The binder covers a mostly β-strand surface of a lipocalin-like domain-containing protein from Chitinophaga, where aromatic and acidic side chains lie among flanking loops.

Target sequence: MKKLLFSAAVAALFFTACKKDDDNSNKGSFTVNGKTYVTNYGYESIDASEGNGWGDIAFFSDNLTTLNSETYTGTVHYVDLGIDTLIDGATYTYLSSGDASYDKTKNFYYAEVEANMKLVNGSWVSSADEVELYSPNSGTVTVKKSGSDYTVSYNLKYDDNVTVTGSYSGTLSKE

Starting minibinder: MRREAWVDLRKKLSEDGDLEYYAIIADPDEKIKPDNWEPITKEEFEALLKKFGLNGRKPFPMPLRARVLID

Co-folded model of the target and the binder:
């Protein structure tokens, strides 16, 4: 009997926390309120072909493909950018999706930022150090493509002069 | 009359250990802030999750933002 399944779950948690040699320089991070949060896992869900959905890309502190969403206990950080295209060399500016001037080749429509989001058994728990930002006042997102790798940079401004800057360089897993 | 809305869903563990359920339902151009989270029943949460929660996104920890038609 191999404790592989049990060890894999425990090893993934400790291995992620203890992975010094996994590769891997950090693929991405963001800074808010003078603190920097590592986001090494990138995802995309751009499905404009059906006409009823809105696309996004997201950068996470954790590997969503290996988490059990019903049992996870820990802290996550992420940025979720509502964007419908990923054009090499493009710079997108913020407009709400309801704006008549919205253009999917020039604009992004959403930017959620979470830092120190605490979870217990898959449920959110209030934390005094949580950063929780949803609709920006303004911002830019730049996209560069090289083979299957993306480099995405973002600069976001929210209420109360809160700014978020960050980047991600790597593949985007279909989510 | 049907209209577009953004829907987002979360469940929260209260200090007393009880599960609480929340949604944002907002117009597409509404500016979203944390106080937009409104409490809903578990039954409402499950209905919304079933309707929209499996559209290629895991319900945790990623917000379930979906563009939907509501009356």
């Amino acid at each position: 009997m191999k404790k592989l399944l049990f060890s894999a779950a425990v090893a993934a948690l400790f291995f992620t926390a203890c992975k010094k040699d996994d590769d891997n320089s950090n693929k991405g991070s963001f800074t808010v309120n003078g603190k920097t949060y590592v986001t090494n896992y990138g995802y995309e869900s751009i499905d404009a072909s059906e006409g009823n959905g809105w696309g996004d890309i997201a950068f996470f502190s954790d590997n969503l493909t290996t988490l059990n969403s019903e049992t996870y206990t820990g802290t996550v950080h992420y940025v979720d950018l509502g964007i419908d295209t990923l054009i090499d060399g493009a710079t997108y500016t913020y407009l709400s999706s309801g704006d008549a001037s919205y253009d999917k080749t020039k604009n992004f429509y959403y930017a959620e930022v979470e830092a120190n989001m605490k979870l217990v058994n898959g449920s959110w728990v209030s934390s005094a150090d949580e950063v929780e930002l949803y609709s920006p006042n303004s911002g830019t997102v730049t996209v560069k493509k090289s083979g299957s790798d993306y480099t995405v940079s973002y600069n976001l401004k929210y209420d109360d002069n809160v700014t978020v800057t960050g980047s991600y360089s790597g593949t985007l897993s279909k989510e | 009359m049907r209209r577009e809305a953004w829907v987002d869903l979360r469940k929260k563990l209260s200090e007393d250990g009880d599960l609480e359920y929340y949604a944002i339902i907002a117009d597409p151009d509404e500016k979203i802030k944390p106080d937009n989270w409104e409490p809903i029943t578990k039954e409402e949460f499950e209905a919304l999750l079933k309707k929209f929660g499996l559209n290629g996104r895991k319900p945790f920890p990623m917000p379930l933002r979906a563009r939907v038609l509501i009356d």

All structures and outcomes here are computed predictions, not laboratory measurements. Each variant is compared with the parent, the best design so far. Binder residues go by position, and names such as W124 always belong to the target.

## Variant 1

Q: K to E at position 11 alters a strand residue whose backbone pairs with W124. F to R at position 60 replaces a loop ring lying against L67, S69, Y72 and L119. M to G at position 62 removes a side chain with no stable contact. What happens?

A: The variant ranks better and becomes the parent. The binder shifts, the glutamate adds a hydrogen bond to S123, and the arginine forms a salt bridge with E175. Glycine may let the loop settle, though no change is tested alone.

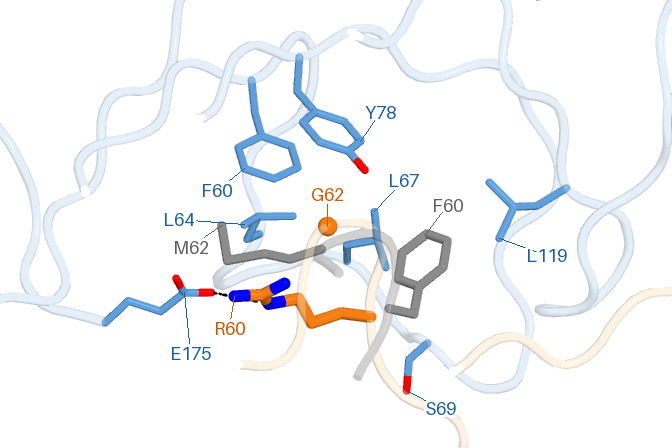
F to R at position 60 and M to G at position 62 near target F60, L64 and E175, with old side chains gray, new ones orange and target residues blue. Here and below, any dashes link polar atoms that lie close in one sampled model; the text goes by what most predictions agree on, which may be fewer bonds.

## Variant 2

Q: What follows from P to I at position 28, I to T at position 32 and K to F at position 33? In this loop, proline rests on W54, isoleucine meets Y110 and Y134 while bonding to S135 through its backbone, and lysine grazes Y134.

A: Predicted affinity falls sharply, and the binder cannot be placed reliably. Losing proline's rigidity and isoleucine's nonpolar bulk may unsettle the loop.

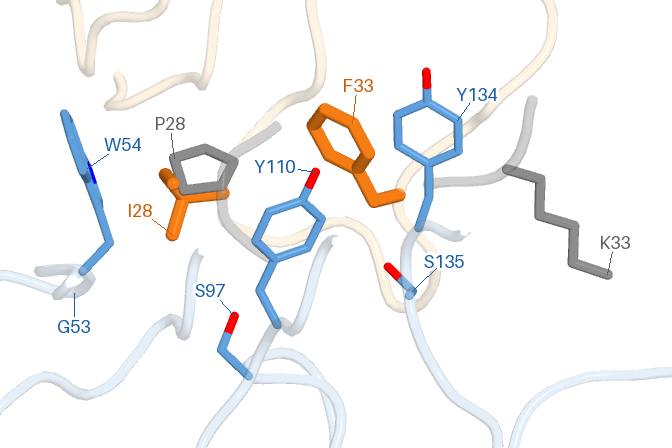
P to I at position 28 and K to F at position 33, overlaid on the parent's pose near W54 and Y134.

## Variant 3

Q: E to I at position 4 alters a strand contact with W54. D to F at position 29 and W to Y at position 37 replace loop residues that hydrogen-bond to S96 and Y134, respectively. How does this fare?

A: It ranks far worse. The binder moves, position 4 leaves W54, and the new rings touch G98 and Y134 without those bonds. The salt bridge from position 10 to E114 also goes, so the cost may be widely spread.

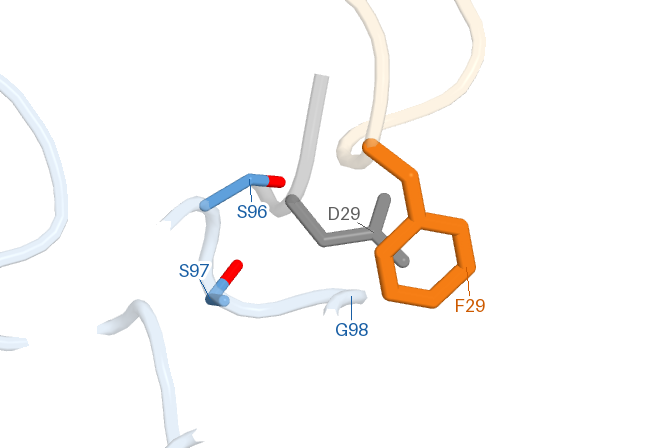
D to F at position 29, beside S96, S97 and G98.

## Variant 4

Q: Position 29 bonds to S96, position 31 to N137, and position 65, on a strand, leans on W54. What comes of D to N at position 29, K to E at position 31 and R to H at position 65?

A: The ranking is essentially unchanged, and the parent stays. The S96 and N137 bonds disappear, while histidine gains one to D56, perhaps compensating.

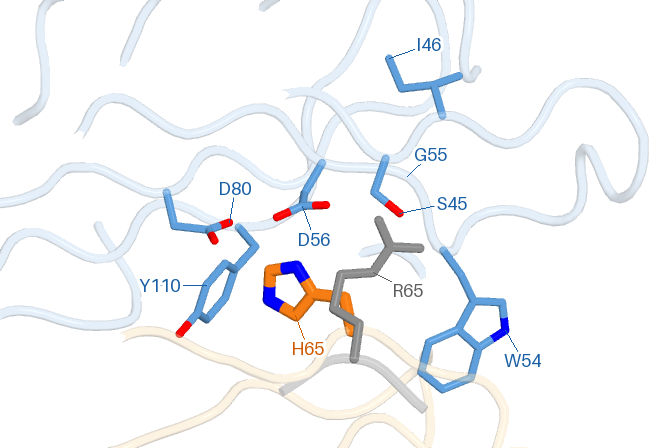
R to H at position 65, near W54, D56 and D80.

## Variant 5

Q: R to K at position 10 shortens a residue that pairs with E114 and E132. W to F at position 37 removes a hydrogen-bond donor to Y134, and P to K at position 59 replaces a loop residue skimming S69. Which way does the prediction move?

A: Predicted affinity rises, and all these changes carry forward. Position 10 keeps E132 and its packing on W124, phenylalanine rests on Y134, and position 59 bonds to S69 through its backbone. The binder shifts and position 6 bonds to S97, suggesting a better overall fit.

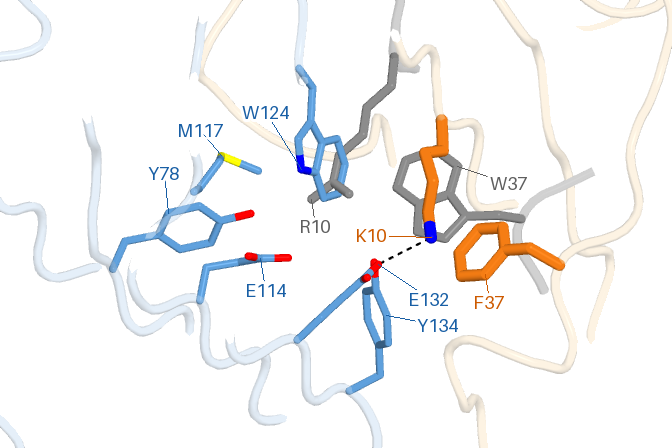
R to K at position 10 and W to F at position 37, near W124, E132 and Y134.

## Variant 6

Q: What about D to F at position 8, D to K at position 18 and L to I at position 19? These strand residues respectively brush Y110, make no lasting contact, and brush S123.

A: The calculation favors this variant, making it the parent. Phenylalanine packs against Y110, plausibly suiting that ring better than a carboxylate does. Positions 18 and 19 gain no contacts, but salt bridges form from position 31 to D159 and position 65 to D56. Shedding negative charge may also suit this acidic surface.

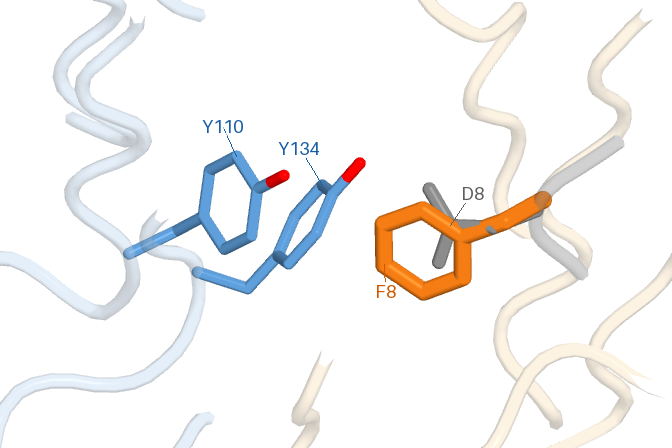
D to F at position 8, beside Y110 and Y134.

## Variant 7

Q: F to W at position 37 restores the original ring by Y134. K to N at position 59 alters the residue bonded to S69, and P to H at position 61 replaces a proline nestled against F60, V76 and L119. What results?

A: The set is expected to hurt. Tryptophan bonds to E132 and Y134, but the S69 bond is lost and histidine leaves F60 and V76. A polar ring probably suits that greasy patch poorly.

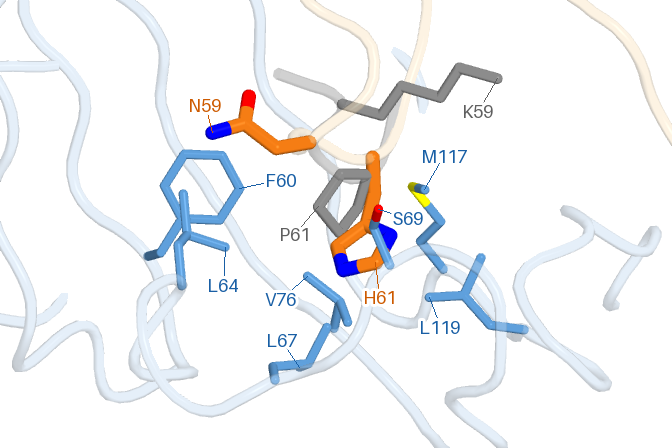
P to H at position 61 and K to N at position 59, near F60, S69 and L119.

## Variant 8

Q: The backbone at position 28 now bonds to S97 and G98, position 32 holds Y134 and S135, and loop position 57 pairs with E50. How do P to F at position 28, I to H at position 32 and R to Y at position 57 fare?

A: They are strongly disfavored by the calculation. Phenylalanine lies on W54 without the backbone bonds, while histidine and tyrosine lose steady contact altogether. Several supports seem to fail together.

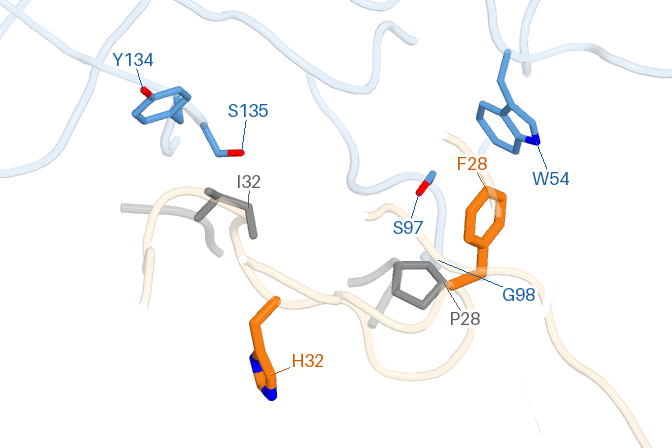
P to F at position 28 and I to H at position 32, near W54, S97 and Y134.

## Variant 9

Q: F to S at position 37 removes the ring on Y134. R to Y at position 60 replaces a partner of D56, D80 and E175, and P to V at position 61 alters the contact with F60, V76 and L119. What is predicted?

A: The variant ranks worse. Serine falls short of Y134, tyrosine cannot form salt bridges, and valine moves toward Y78 and M117. Lost packing may matter as much as lost charge.

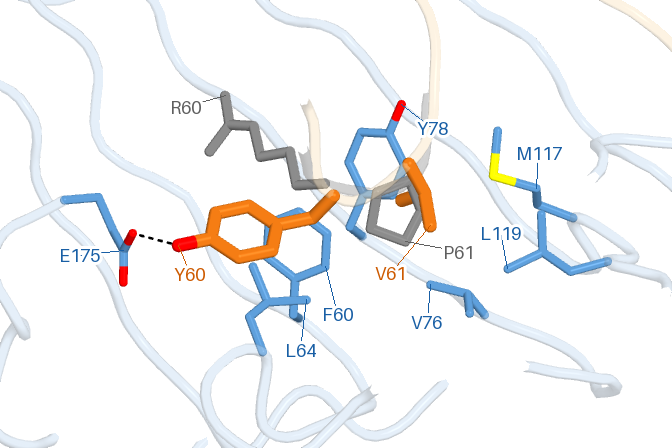
P to V at position 61 and R to Y at position 60, near Y78, M117 and E175.

## Variant 10

Q: Strand position 6 lies on W54 and Y109, position 13 on S123 and V125, and position 28 bonds to S97 and G98. What follows W to Q at position 6, L to D at position 13 and P to Y at position 28?

A: Predicted affinity drops. Glutamine makes no stable contact, aspartate keeps its backbone pairing with W124, and tyrosine bonds to G53 in place of the earlier links. Lost aromatic packing is one likely cost.

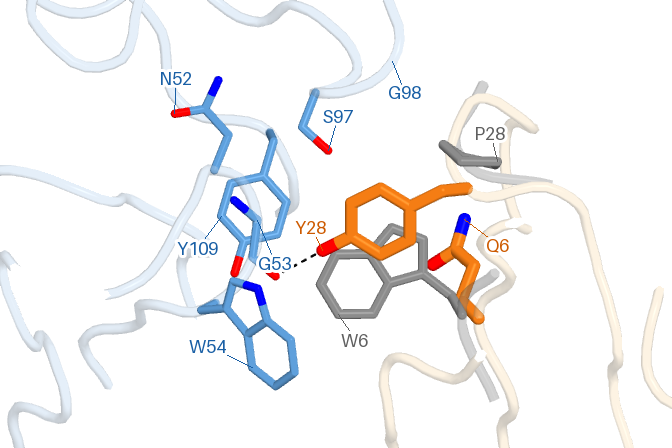
P to Y at position 28 and W to Q at position 6, near G53, W54 and Y109.

## Variant 11

Q: K to P at position 10 replaces the partner of W124 and E132. I to V at position 32 trims the residue on Y134 and S135, and F to Y at position 45 alters a helix outside the interface. What happens?

A: It ranks far worse. Position 10 loses its salt bridge, and positions 28 and 32 lose backbone pairing with G98 and S135. Proline, lacking a backbone NH, may distort the strand.

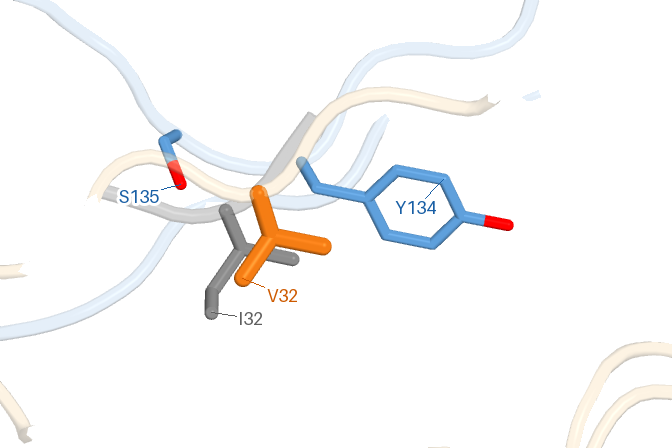
I to V at position 32, beside Y134 and S135.

## Variant 12

Q: How do W to F at position 6, E to N at position 30 and P to M at position 61 fare? The tryptophan bonds to S97, the loop glutamate skims S135, and the proline sits against F60, V76 and L119.

A: The calculation disfavors them. Methionine reaches more of the patch, but phenylalanine cannot bond to S97, and position 28 lets go of S97 and G98. Those losses may outweigh the added packing.

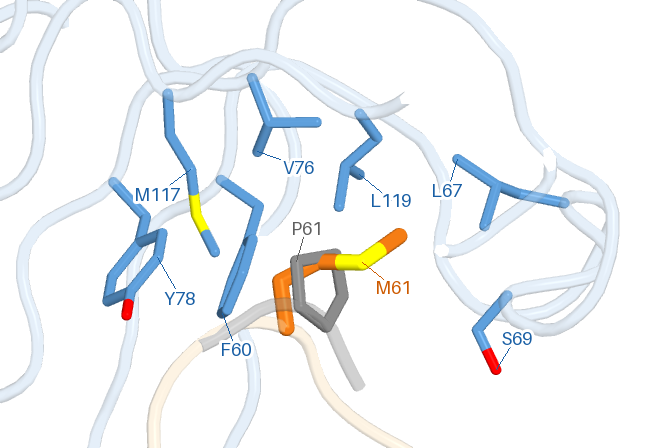
P to M at position 61, among F60, V76, M117 and L119.

## Variant 13

Q: K to V at position 12 shortens a strand residue that lies on W124 and bonds to S126. It comes with E to N at position 30, near S135, and I to F at position 32, on Y134. What is the effect?

A: These changes are expected to hurt. Valine hardly reaches its partners, and phenylalanine keeps the S135 bonds but leaves Y134. Position 28 also loses its backbone bonds, suggesting a displaced loop.

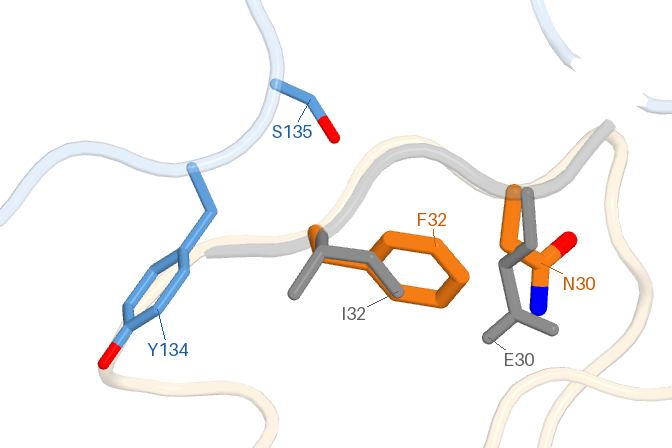
I to F at position 32 and E to N at position 30, by Y134 and S135.

## Variant 14

Q: Position 30 skims S135, position 33 pairs with D159, and position 60 with D56, D80 and E175. What comes of E to M at position 30, K to R at position 33 and R to L at position 60?

A: Predicted affinity holds about level, so the parent remains. Leucine gives up the salt bridges, while arginine keeps D159 and adds bonds to S135 and N137. Either these offset each other or the bridges contribute little.

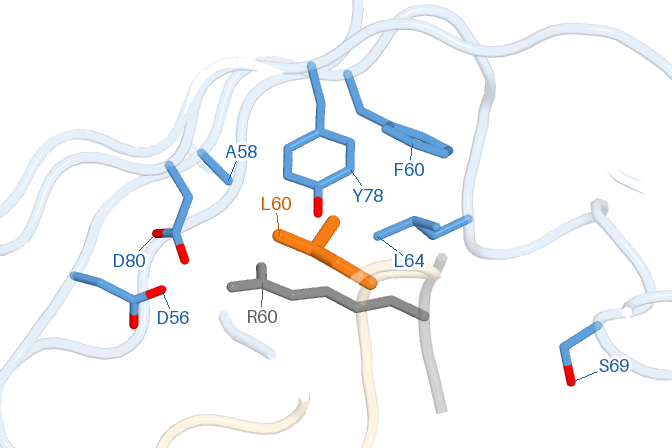
R to L at position 60, near D56, L64 and D80.

## Variant 15

Q: F to M at position 8 replaces the ring on Y110. K to R at position 31 alters a partner of N137 and D159, and P to L at position 61 alters the contact with F60, V76 and L119. How does it rank?

A: About the same, leaving the parent in place. Methionine moves to Y134, arginine keeps D159, and leucine retains proline's partners while adding L67 and M117. Similar chemistry probably explains the tolerance.

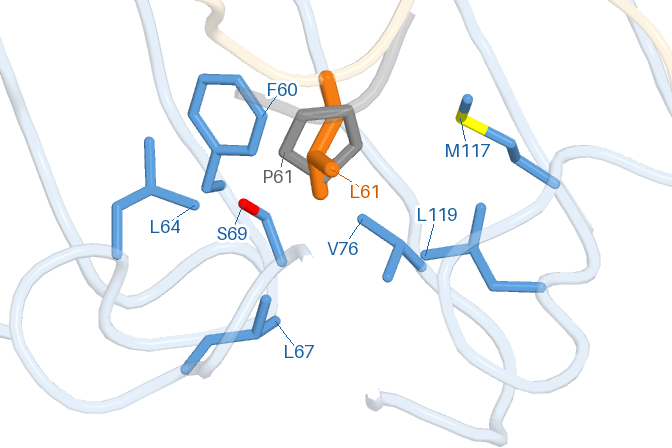
P to L at position 61, among F60, L67, V76 and L119.

## What this target wants

The best design is variant 6, which includes the changes of variants 1 and 5. It ranks far above the start, with a confidently predicted interface.

Final sequence: MRREAWVFLKEKLSEDGKIEYYAIIADPDEKIKPDNFEPITKEEFEALLKKFGLNGRKKRPGPLRARVLID

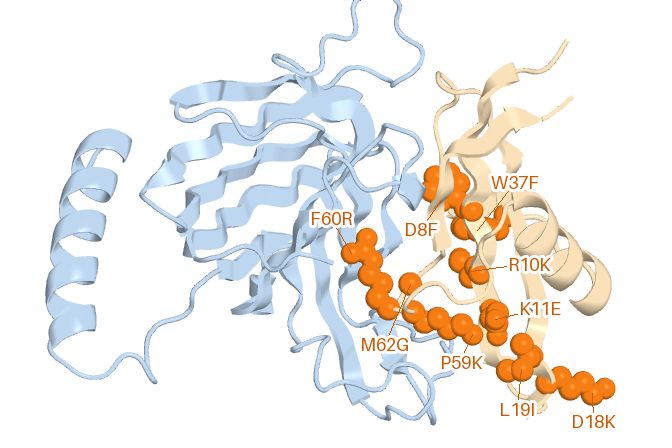
The final complex, with the target pale blue, the binder pale orange and side chains that differ from the start as orange spheres.

Because changes came in groups, individual preferences are inferences. The predictions favor nonpolar packing on the target's rings: W at position 6 against W54 and Y109, F or M at position 8, and F at position 37 against Y134. They also favor P at position 28 and I at position 32, whose backbones bond to S97, G98 and S135. Every variant replacing either ranks lower.

P or L at position 61 suits the patch around F60, V76 and L119. Lysines at positions 10 and 12 lie along W124, beside the backbone pairing at position 13. Positive side chains at positions 10, 31, 33, 57, 60 and 65 meet acidic partners, although those at 31, 60 and 65 appear replaceable.

The predictions argue against proline at position 10, polar replacements at packing positions, and added contacts that come at the expense of the loop's backbone bonds.